# Designing a minibinder against a Bacteroidota cytidylyltransferase

This site asks a binder to cover small hydrophobic patches while living alongside several acidic side chains, spread over helices and loops. The target is an acylneuraminate cytidylyltransferase family protein from Bacteroidota, possibly a single domain of it, and the binder is a helical protein of 76 residues. Every structure here, and every gain or loss in binding, is a computed estimate rather than a measurement.

Target sequence: MKILAVIPARGGSKGIPRKNIKMLGSKPLIAYSIDVALESQLFDDIIVSTEDDEIAAVASEYGAKVPFLRRKELANDTAPTIDVLVDLLQNEMIARESYDAICLLQCTTPFRDLKEVSKAVEQFKNSNADSLVSVRKVPDHFNPHWTFERNIQGNLKIATGDKHLITRRQELPEAFYRDGSVYLTKVSVILEQKSLFGQSIAYVENKFELEVNLDTMKDWKVAENMLVQ

Starting binder: GLSEEELEEMEREVEEAYRELAEKYLRGEISARELFELRLAAFRKFAKKYGEAVQPVVVKYRRKYEREIEEAKRRR

Co-folded model of the target and the binder:
């Protein structure tokens, strides 16, 4: 199986200016995703998708490929990730390589354990699923069967749409959330279904103790504290 | 592409630049941020001079000297 690691990194960001090349500890944020991808030795190529020349230069110094820049209309706040991936895969330089799958490695989840990334790739190769996503367990208090949504009348309804709450903890179905660490998707699913997930979604439960998703300066400070012993 | 002599010169030039920057950092002459910025400037110069051929060499020596920096810090 020929797998392309893709690291999307546009130059614009509102919460944290120039986030993808801002220093987190001793290296820029993007370097965390590039380094883990290189160190894993699981990927046939590692491409950074960016419209920004400075980001491309940083990515290249860290060993990712930037064979071409992303079109600027796909680098704004509203461009969906799936559109970026479809455009990348339709580029003639990428299409001729005949990759079987994409591994999406977002810059905003910099702390990945090599063992967990390897498990995700191995599980994806062994499954017959359209995609694989890394997940973590939803704590019981936040299980969808124990949460509510506001209805149109301004009152509450059970988030799952059920008429009755599940009252016993041992009866709760396990629930999971995407932690942003790893997405693996067949190229055919991306191109034919315009979907990162497809119809069947395999998973790996991420056991790595460090979890951060960088959206705000508060998140950034948490990540910095995780690097200090 | 590049001749064997040109490739050897490229490798020496890249290694020397990254070694010197690592040494300056370890001597306290530049900060971690300055090390990052100076390496990027050096990479841009090498890429303009040598094209795509330089990238594997740059990655090799950036990683080598990052490891040496980490090893030196552990001895402190």
């Amino acid at each position: 199986m020929k797998i392309l690691a893709v690291i999307p990194a546009r130059g614009g960001s509102k919460g944290i200016p120039r986030k993808n090349i801002k220093m987190l500890g001793s290296k820029p944020l993007i370097a965390y995703s590039i380094d883990v991808a290189l160190e894993s030795q699981l990927f046939d190529d590692i491409i950074v998708s960016t419209e920004d020349d400075e980001i491309a230069a940083v990515a290249s110094e860290y060993g990712a490929k930037v064979p071409f820049l992303r079109r600027k209309e796909l680098a704004n706040d509203t461009a969906p990730t799936i559109d970026v991936l479809v455009d990348l895969l339709q580029n003639e330089m990428i299409a001729r390589e005949s990759y079987d799958a994409i591994c999406l490695l977002q810059c905003t989840t910099p702390f990945r354990d090599l063992k967990e990334v390897s498990k995700a790739v191995e599980q994806f190769k062994n499954s017959n699923a359209d995609s694989l996503v890394s997940v973590r367990k939803v704590p019981d208090h936040f299980n969808p069967h124990w949460t509510f949504e506001r209805n149109i009348q301004g009152n509450l309804k059970i988030a799952t749409g059920d008429k009755h709450l599940i009252t016993r903890r041992q009866e709760l179905p396990e629930a999971f959330y995407r932690d942003g660490s790893v997405y693996l998707t067949k190229v055919s699913v991306i191109l034919e279904q315009k979907s990162l997930f497809g119809q069947s979604i395999a998973y790996v439960e991420n056991k790595f103790e460090l979890e951060v998703n960088l959206d705000t300066m508060k998140d950034w400070k948490v990540a910095e504290n995780m690097l200090v012993q | 592409g590049l001749s064997e002599e040109e490739l050897e010169e490229m490798e020496r030039e890249v290694e020397e630049a990254y070694r010197e920057l690592a040494e300056k950092y370890l001597r306290g002459e530049i900060s971690a941020r300055e090390l990052f910025e100076l390496r990027l400037a050096a990479f841009r110069k090498f890429a303009k001079k040598y094209g795509e051929a330089v990238q594997p060499v740059v990655v090799k020596y950036r990683r080598k000297y990052e490891r040496e920096i980490e090893e030196a810090k552990r001895r402190r």

The starting binder, our first working design, meets the target mainly through its second and third helices.

## Design 1

Lysine in place of Arg39 and tyrosine in place of Leu40, both on the binder's second helix: predicted binding is far down against the working design. Arg39 hydrogen-bonds to the target's Tyr62, and Leu40 packs on target Ala57 and Val58. The variant has no reliable pose, so a shorter donor and a bulkier neighbour are both suspects.

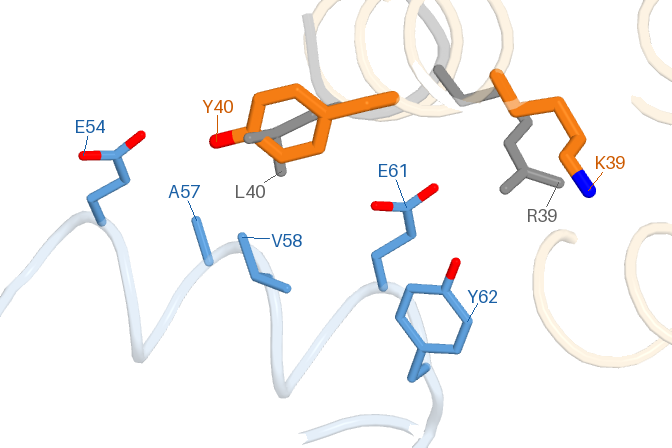
Tyrosine in place of Leu40 and lysine in place of Arg39 near target Ala57, Val58 and Tyr62, with old side chains gray, new ones orange and target residues blue. In every panel, a dashed line is a polar contact in that particular model; the text follows the consensus of the predictions, so the two can differ.

## Design 2

Binding is next examined with glutamate in place of Tyr25 and leucine in place of Glu68, and the result is a predicted gain. These positions, on the first and third helices, make no lasting target contact before or after, so contacts do not explain it. Both replacements enter the working design.

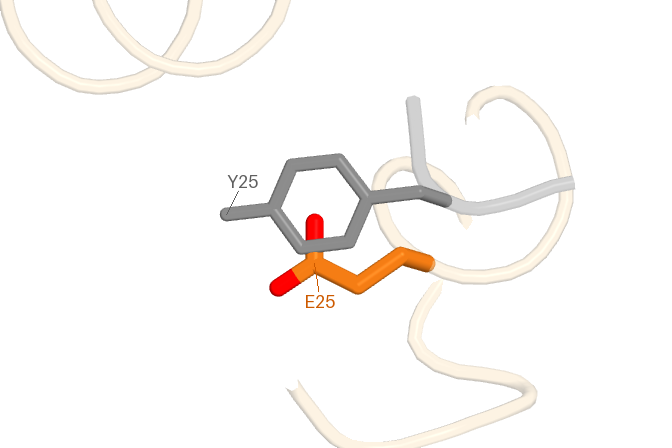
Glutamate in place of Tyr25, with no target residue near enough to draw.

## Design 3

Introduce glutamine in place of Leu40 and serine in place of Gln55, and you get a steep predicted decline, with no dependable pose. Gln55, on the third helix, hydrogen-bonds to the target backbone at Ser60 and Ala64. Serine may be too short for that, while the new glutamine brings a polar group to a nonpolar patch.

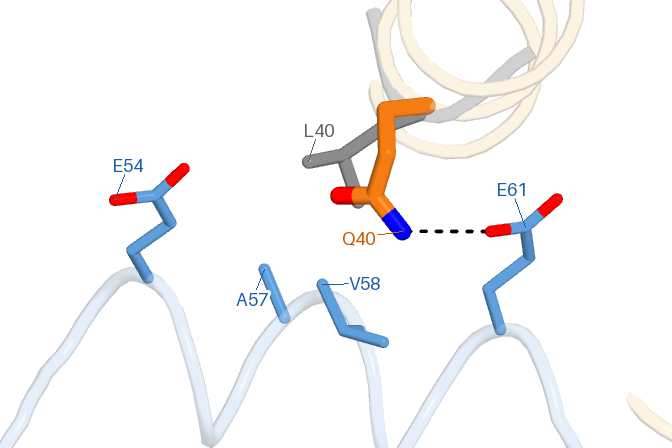
Glutamine in place of Leu40 beside target Ala57 and Val58.

## Design 4

If the binder carries asparagine in place of Phe36 and alanine in place of Val59, the target is expected to find it a looser partner. The Phe36 ring, on the second helix, covers target Met23, Pro28 and Val58. Asparagine keeps only Met23 and adds a hydrogen bond to target Tyr62, apparently a poor trade. Binder position 59 only grazes the target either way.

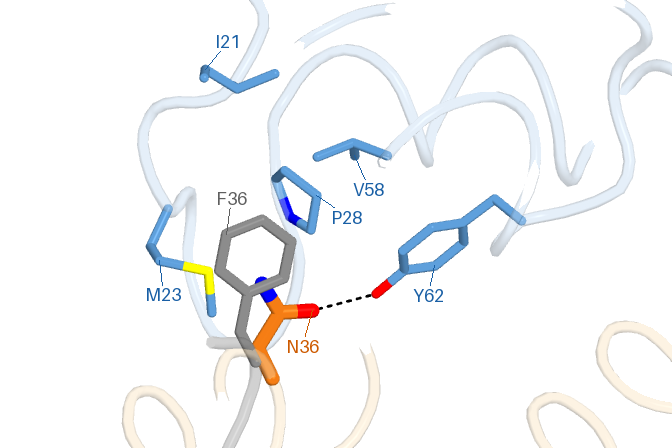
Asparagine in place of Phe36 among target Met23, Pro28, Val58 and Tyr62.

## Design 5

With leucine in place of Phe43, glutamine in place of Glu66 and serine in place of Glu70, modelled binding deteriorates sharply and the pose becomes uncertain. Phe43, on the second helix, lies against target Ser60 and Glu61, and leucine may cover them poorly. On the third helix, Glu66 hydrogen-bonds to target Tyr62 and Glu70 brushes target Ser26, so the cause cannot be isolated.

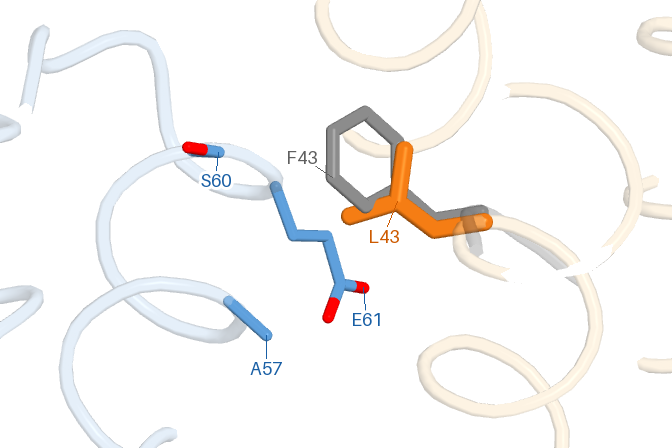
Leucine in place of Phe43 by target Ala57, Ser60 and Glu61.

## Design 6

Tyrosine in place of Arg44 and asparagine in place of Arg62: predicted binding is down. The tyrosine packs on target Ala57, which Arg44 only skims. Asparagine keeps the third helix's contact with target Tyr62 but gives up a salt bridge to target Asp35. That loss plausibly outweighs the additions, which include a bridge from binder Arg63 to target Glu39.

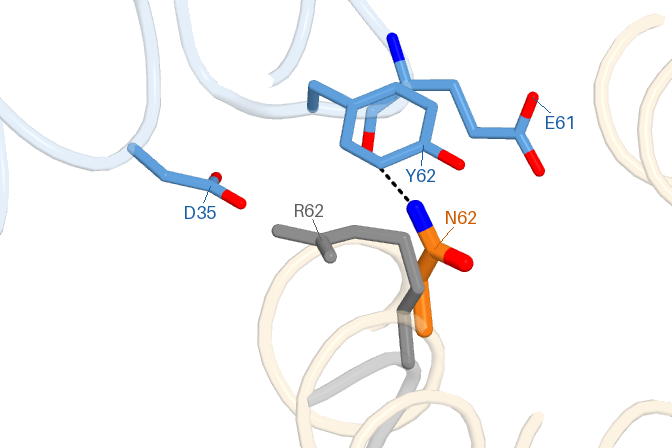
Asparagine in place of Arg62 near target Asp35 and Tyr62.

## Design 7

For asparagine in place of both Leu40 and Arg62, the computed result is a large loss, with no settled pose. Design 6 holds a pose with the same replacement at 62, which suggests that a small polar residue against target Ala57 and Val58 adds to the damage.

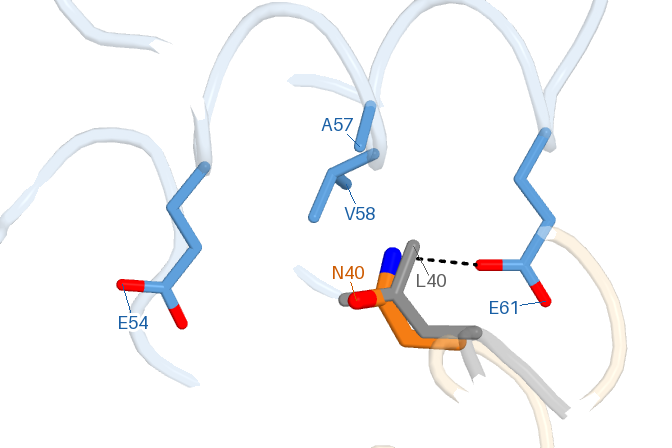
Asparagine in place of Leu40 facing target Ala57 and Val58.

## Design 8

Put asparagine in place of Phe43 and lysine in place of Arg63, and predicted binding declines heavily, leaving no credible pose. In the working design, Arg63 bridges to target Asp35 and packs on target Leu38. Lysine preserves the charge, so removing the ring from target Ser60 and Glu61 seems the likelier cause.

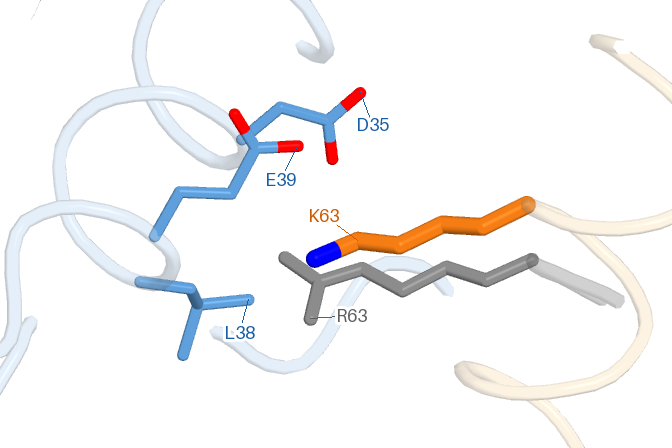
Lysine in place of Arg63 near target Asp35, Leu38 and Glu39.

## Design 9

Given methionine in place of Arg33 and phenylalanine in place of Leu40, the binder is expected to be a much looser partner, and its pose is unresolved. Arg33, on the second helix, has only glancing contact with target Met23. Phenylalanine is hydrophobic like leucine, so shape may also matter over target Ala57 and Val58.

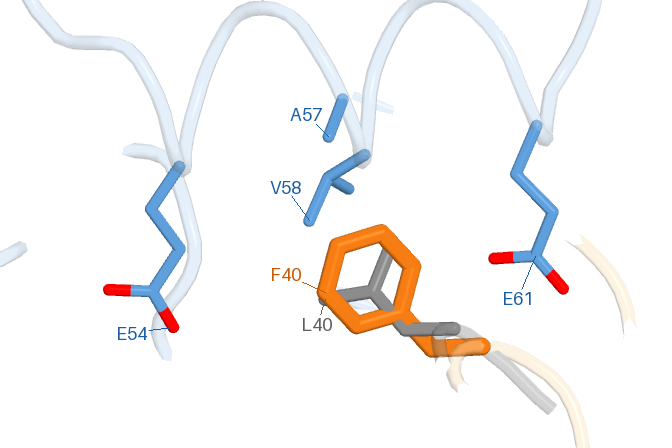
Phenylalanine in place of Leu40 beside target Ala57 and Val58.

## Design 10

After glycine in place of Phe36, isoleucine in place of Leu40 and glutamate in place of Arg62, predicted binding deteriorates greatly and no trustworthy pose emerges. Each could contribute: glycine strips away packing, isoleucine branches close to the helix backbone, and glutamate would face the like charge of target Asp35.

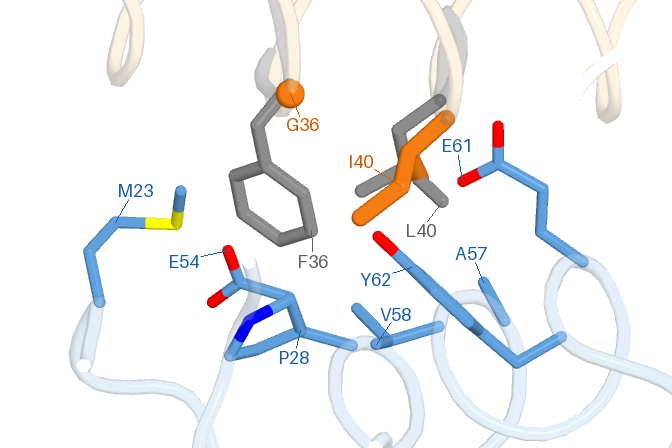
Glycine in place of Phe36 and isoleucine in place of Leu40, laid onto the working design's pose near target Met23, Pro28, Ala57 and Val58.

## Design 11

Tyrosine in place of both Leu40 and Phe43, with lysine in place of Arg63: computed binding is down. The tyrosines keep their predecessors' packing partners, and lysine bridges to target Glu39 instead of Asp35. However, binder Tyr18 and Arg39 lose their polar bonds to target Glu61, and Arg39 also lets go of target Tyr62. The bulkier rings may be accommodated at that network's expense.

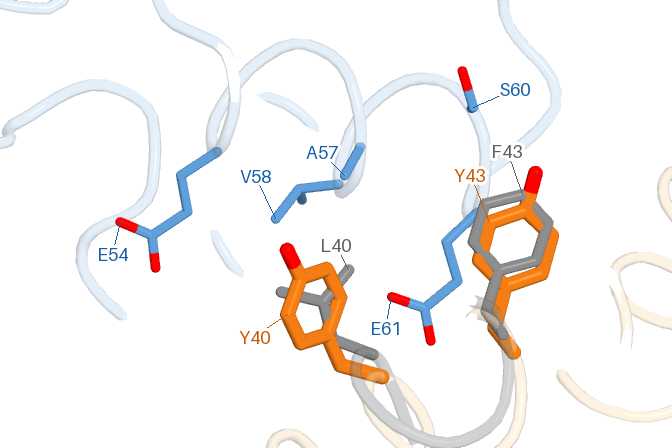
Tyrosine in place of Leu40 and Phe43 along target Ala57, Val58, Ser60 and Glu61.

## Design 12

Testing arginine in place of Glu13 and tyrosine in place of Glu66 yields a large predicted gain. Position 13, on the first helix, has no steady target contact. Glu66 hydrogen-bonds to target Tyr62 but sits near the like charge of target Asp35, whereas tyrosine merely brushes target Ser26. Binder Arg39 gains packing on target Glu61. Relief of repulsion may help, although removing this charge does not rescue design 5. Both replacements join the working design.

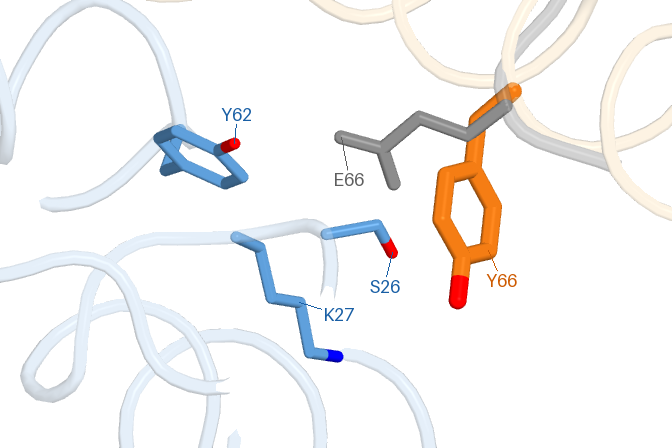
Tyrosine in place of Glu66 near target Ser26, Lys27 and Tyr62.

## Design 13

Introduce leucine in place of Phe36, tyrosine in place of Arg44 and methionine in place of Arg63, and predicted binding improves. Leucine retains only target Pro28 of the ring's partners, tyrosine loses touch with target Ala57, and methionine packs on target Glu39. Meanwhile, binder Ala32 settles on target Ser26, and Arg33 gains a hydrogen bond to the target's Ile21 backbone and a salt bridge to its Glu54. A smaller hydrophobic residue at 36 may let this end of the helix move closer. All three replacements are carried forward.

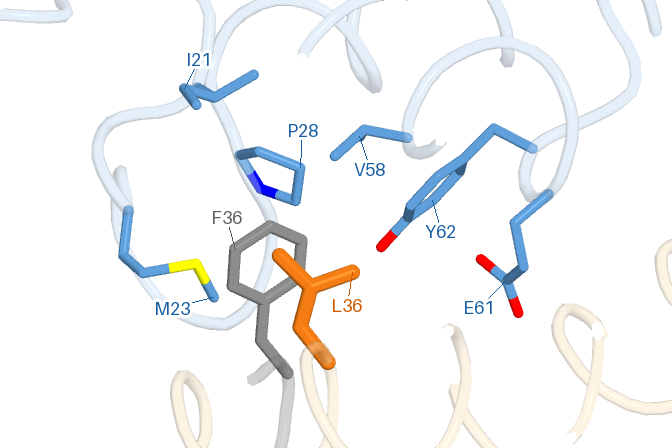
Leucine in place of Phe36 near target Met23, Pro28 and Val58.

## Design 14

With lysine in place of Phe43 and glutamine in place of Arg62, the target is predicted to find a far looser partner, without a convincing pose. The pair removes both the ring on target Ser60 and Glu61 and the charge facing target Asp35. A lysine near that glutamate apparently cannot compensate.

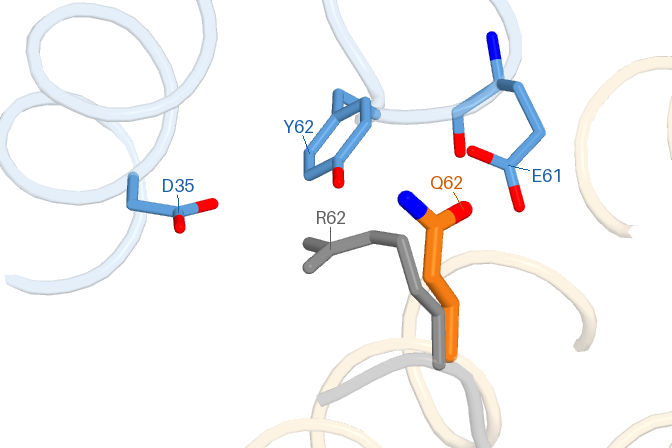
Glutamine in place of Arg62, laid onto the working design's pose near target Asp35 and Tyr62.

## Design 15

After tryptophan in place of Tyr18, histidine in place of Arg33 and glutamate in place of Arg39, modelled binding deteriorates severely. Tryptophan, on the first helix, loses the hydrogen bond to target Glu61, and histidine loses the bonds to target Ile21 and Glu54. Glutamate still hydrogen-bonds to target Tyr62 but turns a salt bridge with target Glu61 into likely repulsion. Extra packing by binder Leu36 does not appear to make up the difference.

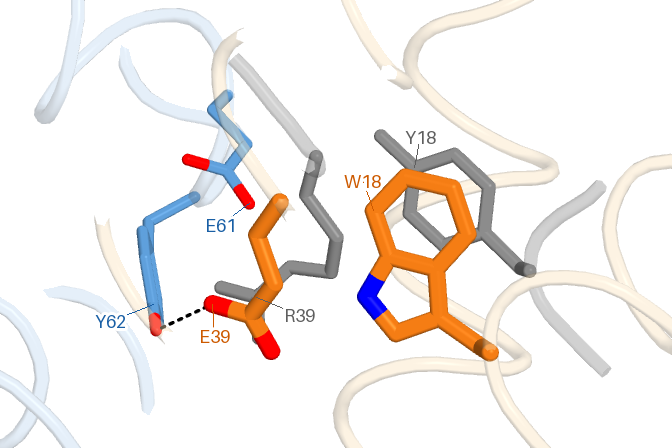
Glutamate in place of Arg39 and tryptophan in place of Tyr18 near target Glu61 and Tyr62.

## What the target asks of a binder

Design 13 is the best overall, combining its replacements with those of designs 2 and 12. Its interface is confidently modelled, and its predicted binding is far better than the starting binder's.

Final binder: GLSEEELEEMERRVEEAYRELAEKELRGEISARELLELRLAAFYKFAKKYGEAVQPVVVKYRMKYYRLIEEAKRRR

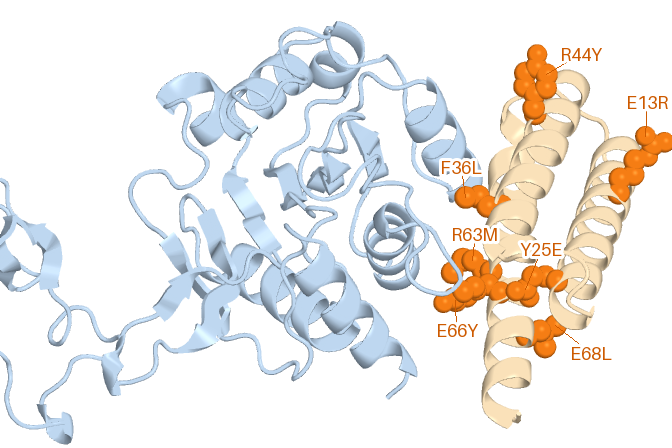
The final complex, with the target pale blue, the binder pale orange and side chains that differ from the start as orange spheres.

Because replacements always come in groups, preferences at single positions are inferences. The predictions favor a hydrophobic strip on the binder's second helix: leucine at 36 on target Pro28, leucine at 40 on target Val58 and Glu61, and phenylalanine at 43 on target Ser60 and Glu61. Every design that alters 40 or 43 fares worse.

Around that strip, they favor binder arginines at 33, 39 and 62, pairing with target Glu54, Glu61 and Asp35 respectively. Binder Tyr18 supplies a further hydrogen bond to target Glu61, and binder Gln55 reaches the target backbone. At the edge, uncharged side chains suit binder positions 63 and 66, with methionine on target Glu39 and tyrosine on target Lys27.

The predictions argue against polar residues in the strip, bulkier rings at binder position 40, and acidic side chains facing target Asp35 or Glu61.